Interviewer: Which residue stands out at this site on the FAD assembly factor SdhE?

Designer: A tryptophan on a helix crowded with arginines. The structures and outcomes here all come from computation, not measurement.

Interviewer: The target sequence is MTAVNTSTFSHQSDPHRRARLRWRARRGLLENDIIVERFFNRYETELSDDDVGALTQLFELPDNDLMDLLLARKEPEGALDVPSVRHVLSLLRAV

The starting binder, a nanobody, is EVQLVESGGGTVQPGGSLRLSCEVSGTGFRIIEMGWDRQAPGKQRELVATIRSDGRINYADSVKGRFAISRDKDKNTVYLEMNNLKPEDTAVYYCDVLIWDLILGEYVDSWGQGTQVTVSS

In silico complex, binder last:
């Protein structure tokens, strides 16, 4: 029976976890990818674990839903309407 | 709790093929993304391929066109079909998963112990 490794380290202490978050952000839509690249270039080493959770939640969205949020065509609703998501979204919109 | 078991590694000649499998088991979580990364001796661990629960697939440029990732939802198993293998593909291949832990209410990254792939003449 093979043991599994789980996260005992914060996001910032593991370069592979940082790379995985960046990988998840890849959408294939040029506009989203430009915004996401600018964001990580500016903030990658400053993200808290809460920031990472909020970003992961945003990156689960379909491409058009994420684009609408990034371009301020809509605001977070339901499960996305929480302080951590609003925080990272404000940073994404400013880059 | 999530458990990951990789299998399918081995030794093949250049140009050969292998199929890696990773079975994800356990309860109390929702799988968000499954994938593979690899680490060659003396090199940094690198992402190879991922498949999201919504079916979106991404590949590293170095394997695009040669590797194919797929998932069997009934078994929570992810596969990596590796074709036209090259000596540069020699590495330990790790199955990675991103879950939403239903009890903790948070995302968790997990990975297995790895399976060796060796491409040699």
């Amino acid at each position: 029976m093979t043991a599994v490794n789980t996260s005992t380290f914060s996001h910032q202490s593991d370069p592979h976890r940082r790379a995985r978050l960046r990988w998840r952000a890849r959408r294939g839509l040029l506009e989203n990818d430009i915004i996401v690249e600018r964001f990580f270039n500016r903030y990658e080493t400053e993200l808290s674990d809460d920031d990472v959770g909020a970003l992961t939640q945003l990156f689960e969205l379909p491409d058009n839903d994420l684009m609408d949020l990034l371009l301020a065509r809509k605001e977070p609703e339901g499960a996305l309407d929480v302080p951590s998501v609003r925080h990272v979204l404000s940073l994404l919109r400013a880059v | 709790e999530v458990q990951l078991v990789e299998s399918g590694g081995g030794t093949v000649q250049p140009g050969g093929s292998l199929r890696l499998s990773c079975e994800v088991s356990g309860t109390g979580f929702r799988i968000i993304e499954m994938g593979w990364d690899r680490q060659a001796p003396g090199k940094q661990r690198e992402l190879v391929a991922t498949i999201r629960s919504d079916g979106r697939i991404n590949y590293a440029d170095s394997v695009k066109g040669r590797f194919a990732i797929s998932r069997d939802k009934d078994k929570n198993t992810v596969y990596l079909e590796m074709n036209n293998l090259k000596p540069e593909d020699t590495a330990v291949y790790y199955c990675d998963v991103l879950i939403w832990d239903l009890i903790l209410g948070e995302y968790v990254d997990s990975w297995g112990q790895g399976t060796q792939v060796t491409v040699s003449s």

With each chain numbered sequentially rather than by an antibody scheme, that tryptophan is the target's Trp23. Each mutant is compared with the template, the best binder so far. What does R30Y/Y107R do?

Designer: The binder's Arg30, in CDR1, forms a salt bridge with target Glu60. Tyr107, in CDR3, lies against target Gly53, Thr56, Gln57 and Glu60, hydrogen-bonding to the last. The mutant scores far below the template and has no reliable docked structure. Disturbing both partners of Glu60 may be too much, but the swaps cannot be judged separately.

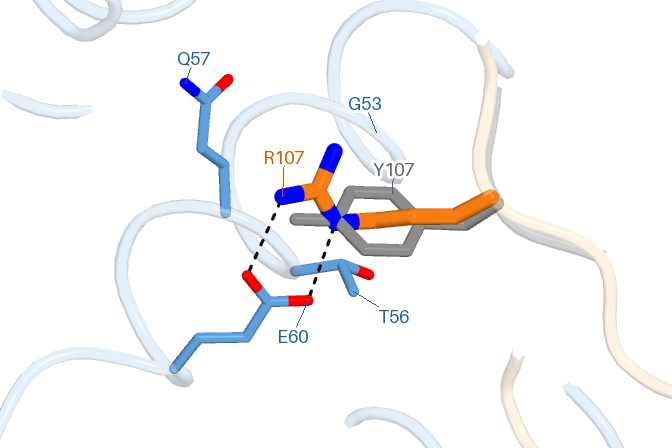
Y107R beside target Gly53, Thr56, Gln57 and Glu60, with the old side chain gray, the new one orange and the target blue. Here and below, any dashes link polar atoms that lie close in one sampled model; the text counts only contacts that most of the models share.

Interviewer: And D109E?

Designer: Asp109, in the binder's CDR3, pairs with target Arg17, Arg20 and Arg24. The predicted effect is neutral. Glutamate retains the bridges to Arg20 and Arg24, so keeping the charge may be enough.

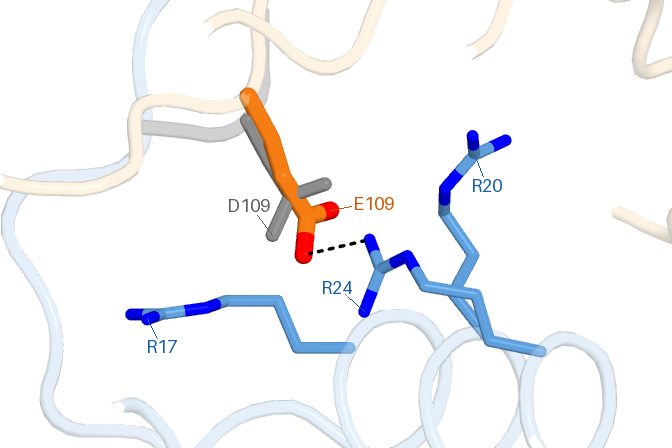
D109E with target Arg17, Arg20 and Arg24.

Interviewer: What about Y59W/Y107R?

Designer: Binder Tyr59, in CDR2, only grazes target Trp23 and Arg26, while Tyr107 rests on the helix bearing Glu60. This mutant underperforms badly in silico, and its placement is again uncertain. The shared Y107R swap is the natural suspect, though it never appears alone.

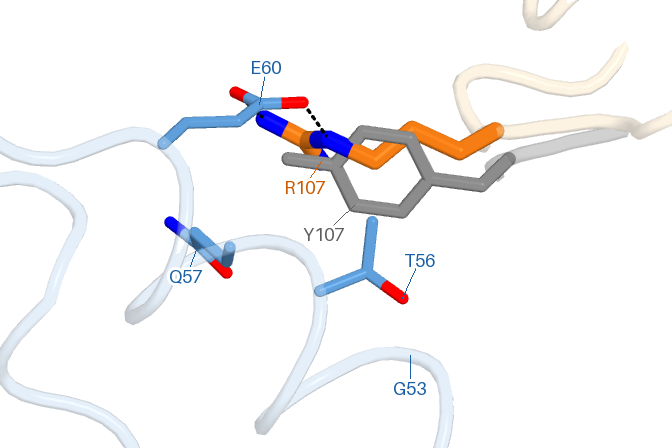
Y107R against target Gly53, Thr56, Gln57 and Glu60.

Interviewer: How does V97E/S110Q fare?

Designer: Both sit in CDR3, with Val97 brushing target Arg20 and Ser110 brushing target Val4, Asn5 and Thr6. Together the swaps are predicted to be harmless, with no gain. Gln110 settles against Thr6, but Glu97 finds no lasting partner. An acid near arginines apparently achieves little unless it engages them.

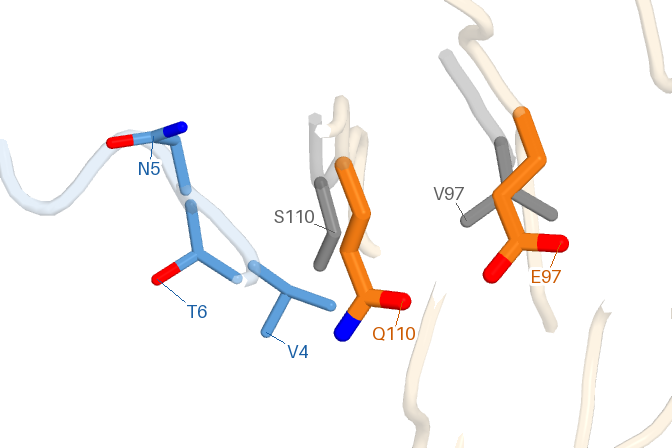
V97E/S110Q with target Val4, Asn5 and Thr6.

Interviewer: What happens with E33D?

Designer: Glu33, in the binder's CDR1, has a salt bridge to target Arg24. The mutant scores above the template and replaces it. Asp33 bridges Arg20 as well as Arg24, and binder Arg52 and Asn58 gain hydrogen bonds to the target backbone, although some other contacts lapse. The shorter side chain probably places its charge better between the arginines.

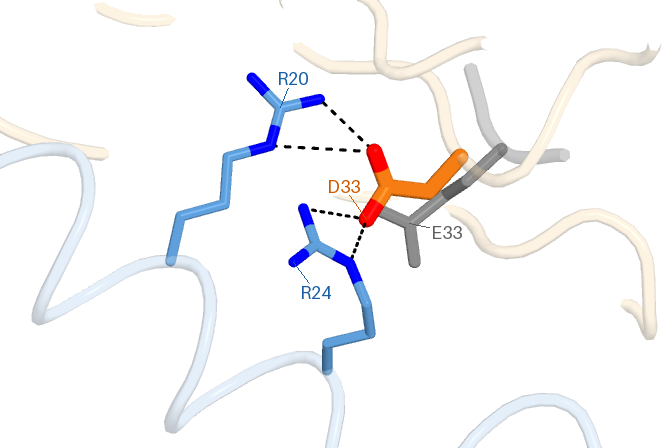
E33D with target Arg20 and Arg24.

Interviewer: With Asp33 in place, what does Y107I do?

Designer: Binder Tyr107 covers target Gly53, Thr56, Gln57 and Glu60, hydrogen-bonding to Glu60 and the Gln57 backbone. The predicted effect is strongly negative. Isoleucine rests only on Thr56. Being hydrophobic seems insufficient without the ring's reach and its hydroxyl.

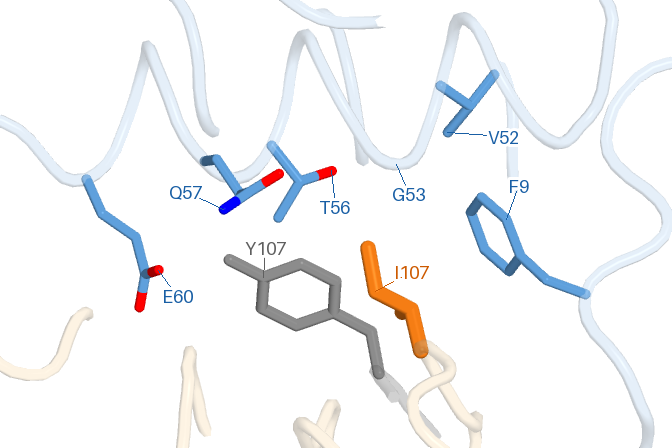
Y107I near target Gly53, Thr56, Gln57 and Glu60.

Interviewer: And R30S?

Designer: That replaces the binder arginine paired with target Glu60. The mutant is inferior by the score. Serine makes no persistent contact, and binder Tyr107 loses its bond to the target's Gln57 backbone. A long, positive side chain evidently suits this acidic spot.

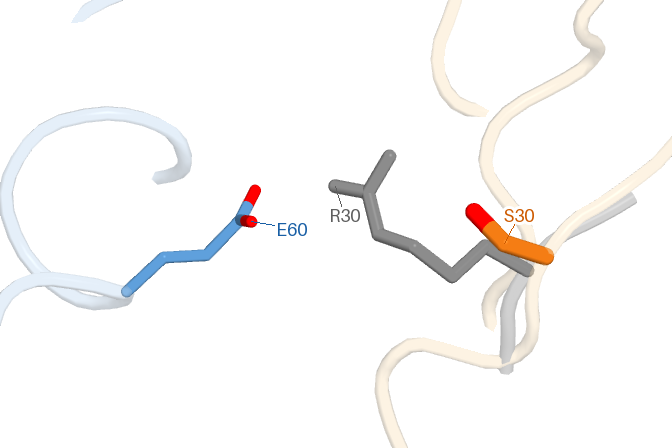
R30S with target Glu60.

Interviewer: What does Y107E give?

Designer: The binder's tyrosine, lying along the helix from target Gly53 to Glu60, becomes an acid. This is predicted to be very harmful. Glu107 merely skims target Val52 and Thr56, and binder Asp33 loses its bridge to target Arg24. Losing the ring probably costs much, as with isoleucine, and repulsion from Glu60 may add to it.

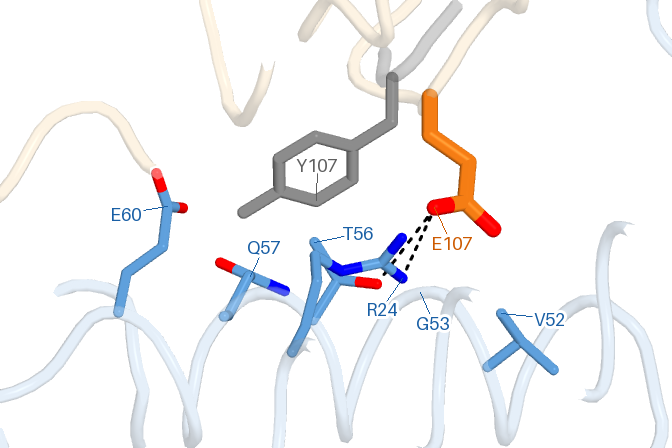
Y107E with target Val52, Thr56, Gln57 and Glu60.

Interviewer: What about R52Q/R56Y, in CDR2?

Designer: Both binder arginines lie near the like charge of target Arg27. Arg52 hydrogen-bonds to the target backbone at Arg24 and Phe59. Arg56 touches Arg27, bonds to its backbone and bridges to target Asp63. The mutant outperforms the template in silico and takes its place. Gln52 keeps the Arg24 bond and adds one to Arg27, Tyr56 lies over target Arg26, Arg27 and Gly28, and binder Asp54 now pairs with Arg27. Relief of charge repulsion plausibly outweighs the lost Asp63 bridge.

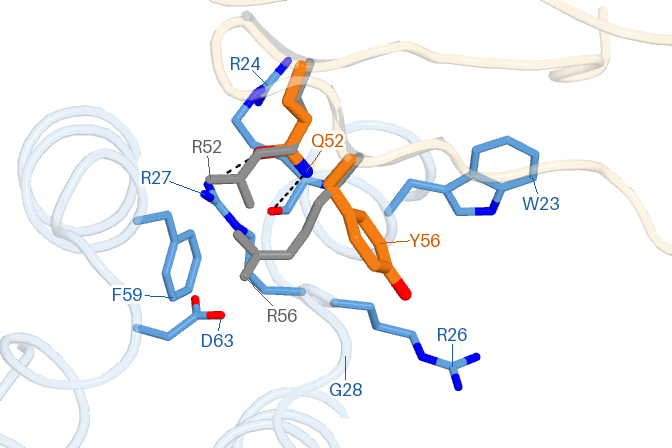
R52Q/R56Y with target Arg24, Arg26, Arg27, Gly28, Phe59 and Asp63.

Interviewer: What if Y56R restores one arginine?

Designer: That removes the ring covering the target loop from Arg26 to Gly28. It scores below the template. Arg56 bonds to the target backbone at Arg24 and Arg26, but again brings positive charge close to Arg27. So Tyr56 makes its own contribution, probably by packing without repulsion.

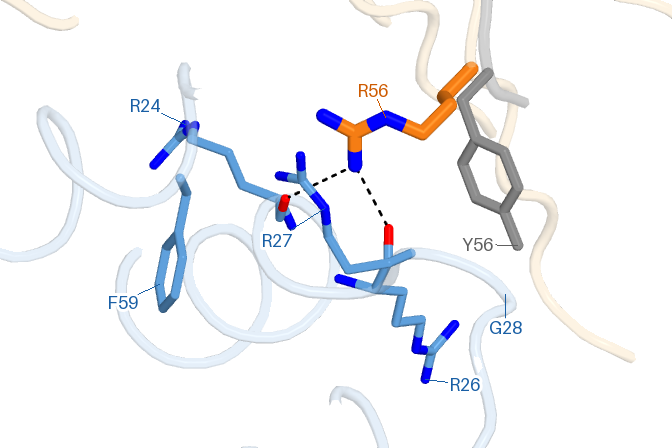
Y56R with target Arg24, Arg26, Arg27 and Gly28.

Interviewer: And Q52E/D96Y?

Designer: Binder Gln52 bonds to target Arg27 and the Arg24 backbone. Asp96, in CDR3, bridges to target Arg20 and bonds to His16. The predicted effect is negative. Glu52 forms a salt bridge with Arg27 but drops the backbone bond. Tyr96 leans on Arg20 and bonds to Arg24, while both it and binder Asp33 lack their former bridges to Arg20. Those losses may be the cost, though either swap could be responsible.

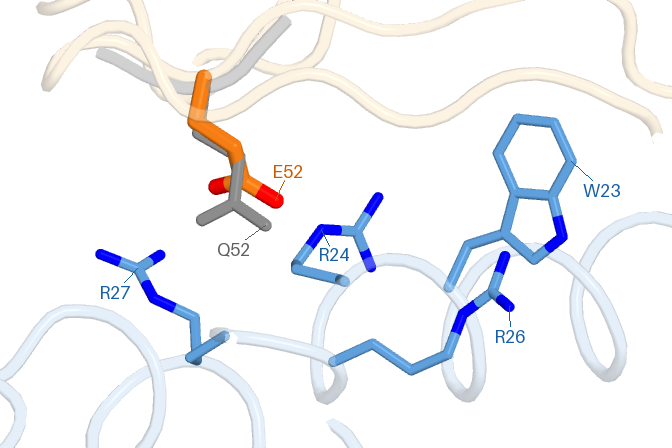
Q52E with target Trp23, Arg24, Arg26 and Arg27.

Interviewer: How about D54Q?

Designer: Asp54, in the binder's CDR2, is paired with target Arg27. The mutant scores level with the template. Gln54 hydrogen-bonds instead to the target backbone at Phe59 and Glu60, which may offset the missing salt bridge.

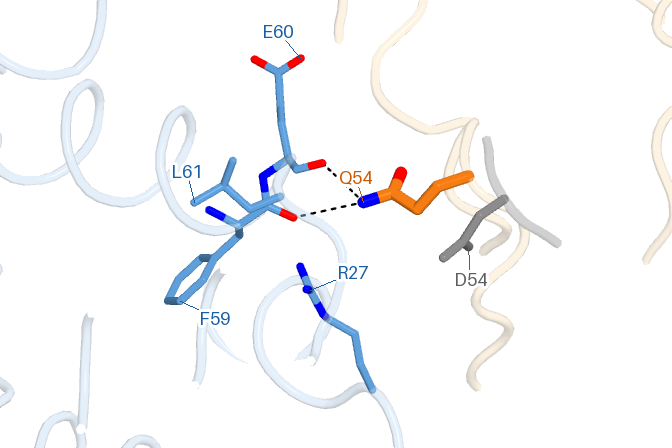
D54Q with target Arg27, Phe59 and Glu60.

Interviewer: Does V108I change anything?

Designer: Val108, in the binder's CDR3, rests on target Thr6. The swap makes no real difference in silico. Isoleucine touches the same residue, so its extra carbon seems to add nothing.

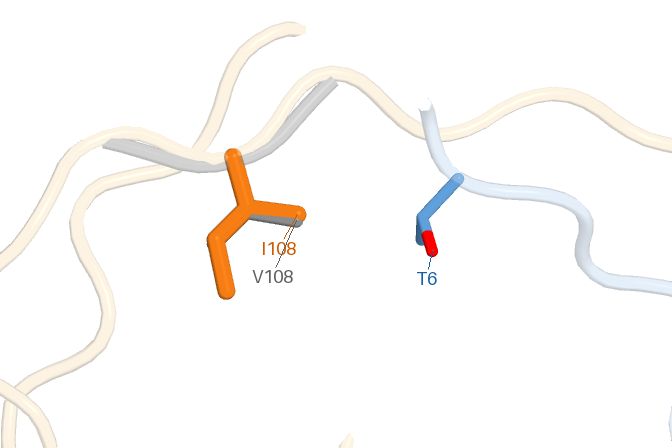
V108I with target Thr6.

Interviewer: What does Q52Y do?

Designer: It replaces the binder amide that bonds to target Arg27 and the Arg24 backbone. This is predicted to be harmful. Tyr52 lies against both arginines and bonds to the target's Trp23 backbone, but glutamine's hydrogen bonds are gone. A slimmer polar side chain appears to fit better.

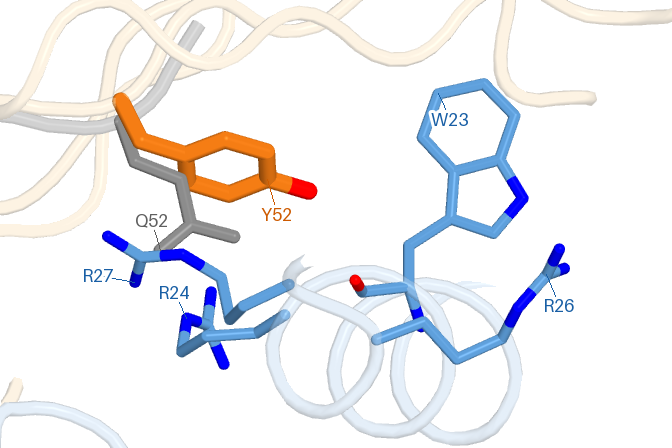
Q52Y with target Trp23, Arg24 and Arg27.

Interviewer: And N58R?

Designer: Asn58, in the binder's CDR2, sits against target Trp23 and bonds to its backbone. The mutant is superior by the score and becomes the template. Arg58 keeps those contacts and extends to target Arg26, while binder Thr50 regains a hydrogen bond to Trp23 and Tyr56 bonds to the target's Arg27 backbone. Arginine can pack well against aromatic rings, and the added contact presumably outweighs the like charge of Arg26.

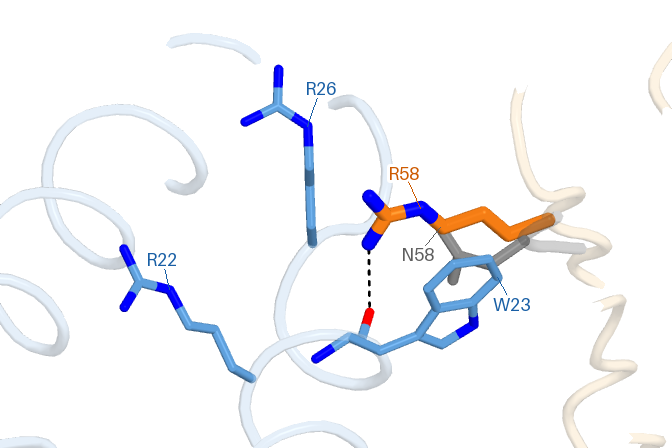
N58R with target Arg22, Trp23 and Arg26.

Interviewer: What about D54N/R58N?

Designer: Binder Asp54 bridges to target Arg27, and Arg58 lies along target Trp23 and Arg26. The mutant is greatly inferior by the score. Asn54 hardly reaches Arg27, Asn58 no longer packs against Arg26, and binder Thr50, Gln52 and Tyr56 lose hydrogen bonds. Undoing N58R probably explains part of the drop. Since glutamine was tolerated at 54, the missing charge alone is a doubtful explanation for the rest.

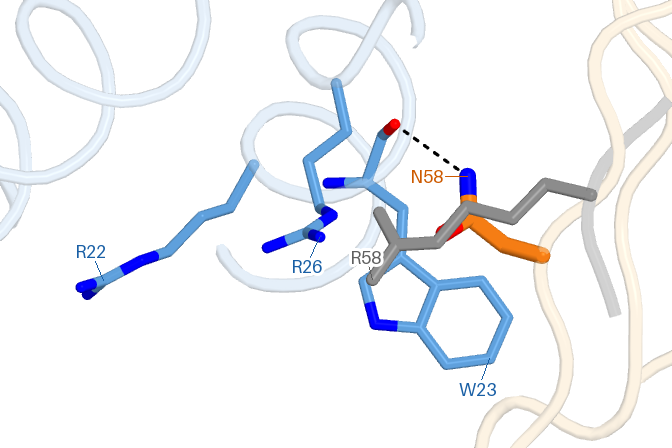
R58N with target Arg22, Trp23 and Arg26.

Interviewer: How does D109E fare on this template?

Designer: Here binder Asp109 is only loosely in touch with target Thr6, Arg17 and Arg20. The predicted effect is again negligible. Glu109 forms a salt bridge with Arg20, and the contacts do not explain why that brings no gain.

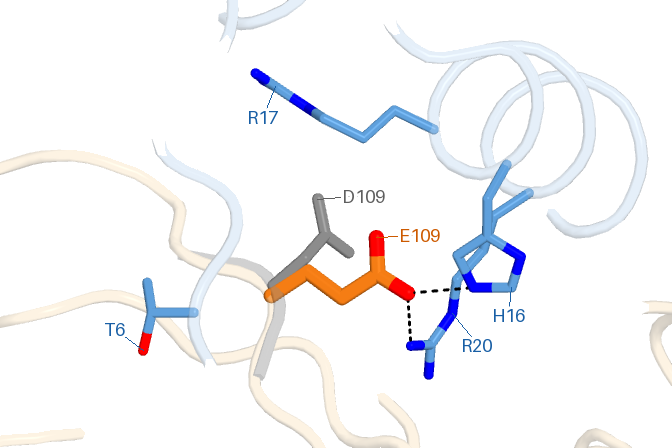
D109E with target Thr6, His16, Arg17 and Arg20.

Interviewer: And V108L?

Designer: Binder Val108 now just grazes target Thr6. The mutant scores about the same as the template. Leucine makes fuller contact with Thr6, but this position seems indifferent among the aliphatic side chains tried.

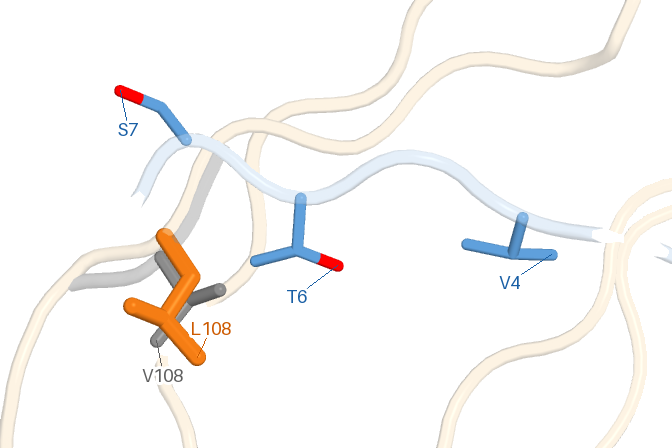
V108L with target Val4, Thr6 and Ser7.

Interviewer: What does Y107W do?

Designer: Binder Tyr107 still spans target Gly53, Thr56, Gln57 and Glu60, with a hydrogen bond to Glu60. The mutant underperforms in silico. Tryptophan keeps the packing on Gly53, Thr56 and Gln57 but loses Glu60. The drop is smaller than isoleucine or glutamate gave on an earlier template, suggesting that a ring does much of the work and the hydroxyl adds to it.

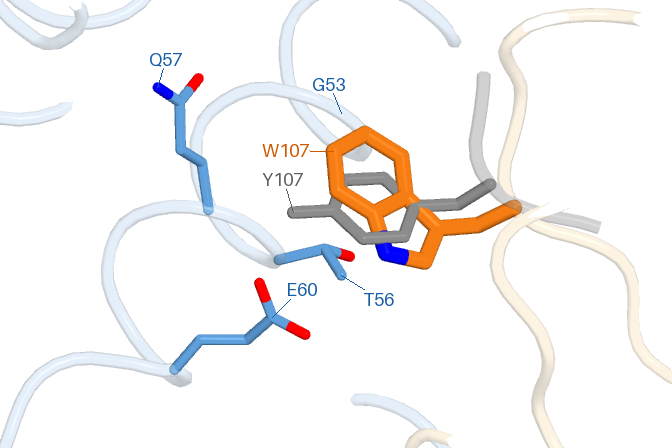
Y107W with target Gly53, Thr56, Gln57 and Glu60.

Interviewer: Which design comes out on top?

Designer: The one carrying E33D/R52Q/R56Y/N58R, which scores far above the starting nanobody and has a confidently predicted interface. Its sequence is EVQLVESGGGTVQPGGSLRLSCEVSGTGFRIIDMGWDRQAPGKQRELVATIQSDGYIRYADSVKGRFAISRDKDKNTVYLEMNNLKPEDTAVYYCDVLIWDLILGEYVDSWGQGTQVTVSS

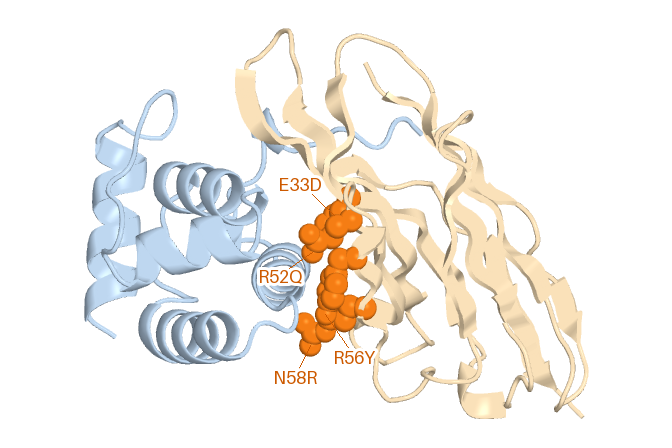
The final complex, with the target pale blue, the binder pale orange and the side chains changed from the start as orange spheres.

Interviewer: So what does this target want from a binder?

Designer: The predictions favor a different chemistry for each patch. The target's Glu60 helix wants tyrosine at binder position 107, for its ring and hydroxyl, and arginine at 30. Target Arg20 and Arg24 suit a short acid at 33, with Asp96 alongside. The target's Arg27 loop favors neutral partners at 52 and 56, glutamine and tyrosine respectively, while 54 accepts aspartate or glutamine. Target Trp23 is held by binder Leu47, Thr50 and, preferably, arginine at 58. Conservative swaps at 108 and 109 change little.

The predictions argue against replacing Tyr107, shortening Arg30 to serine, putting a ring at 52 or placing arginine at 56. Charge is best judged position by position, since arginine is disfavored at 56 yet favored at 58, where it lies against the target's tryptophan.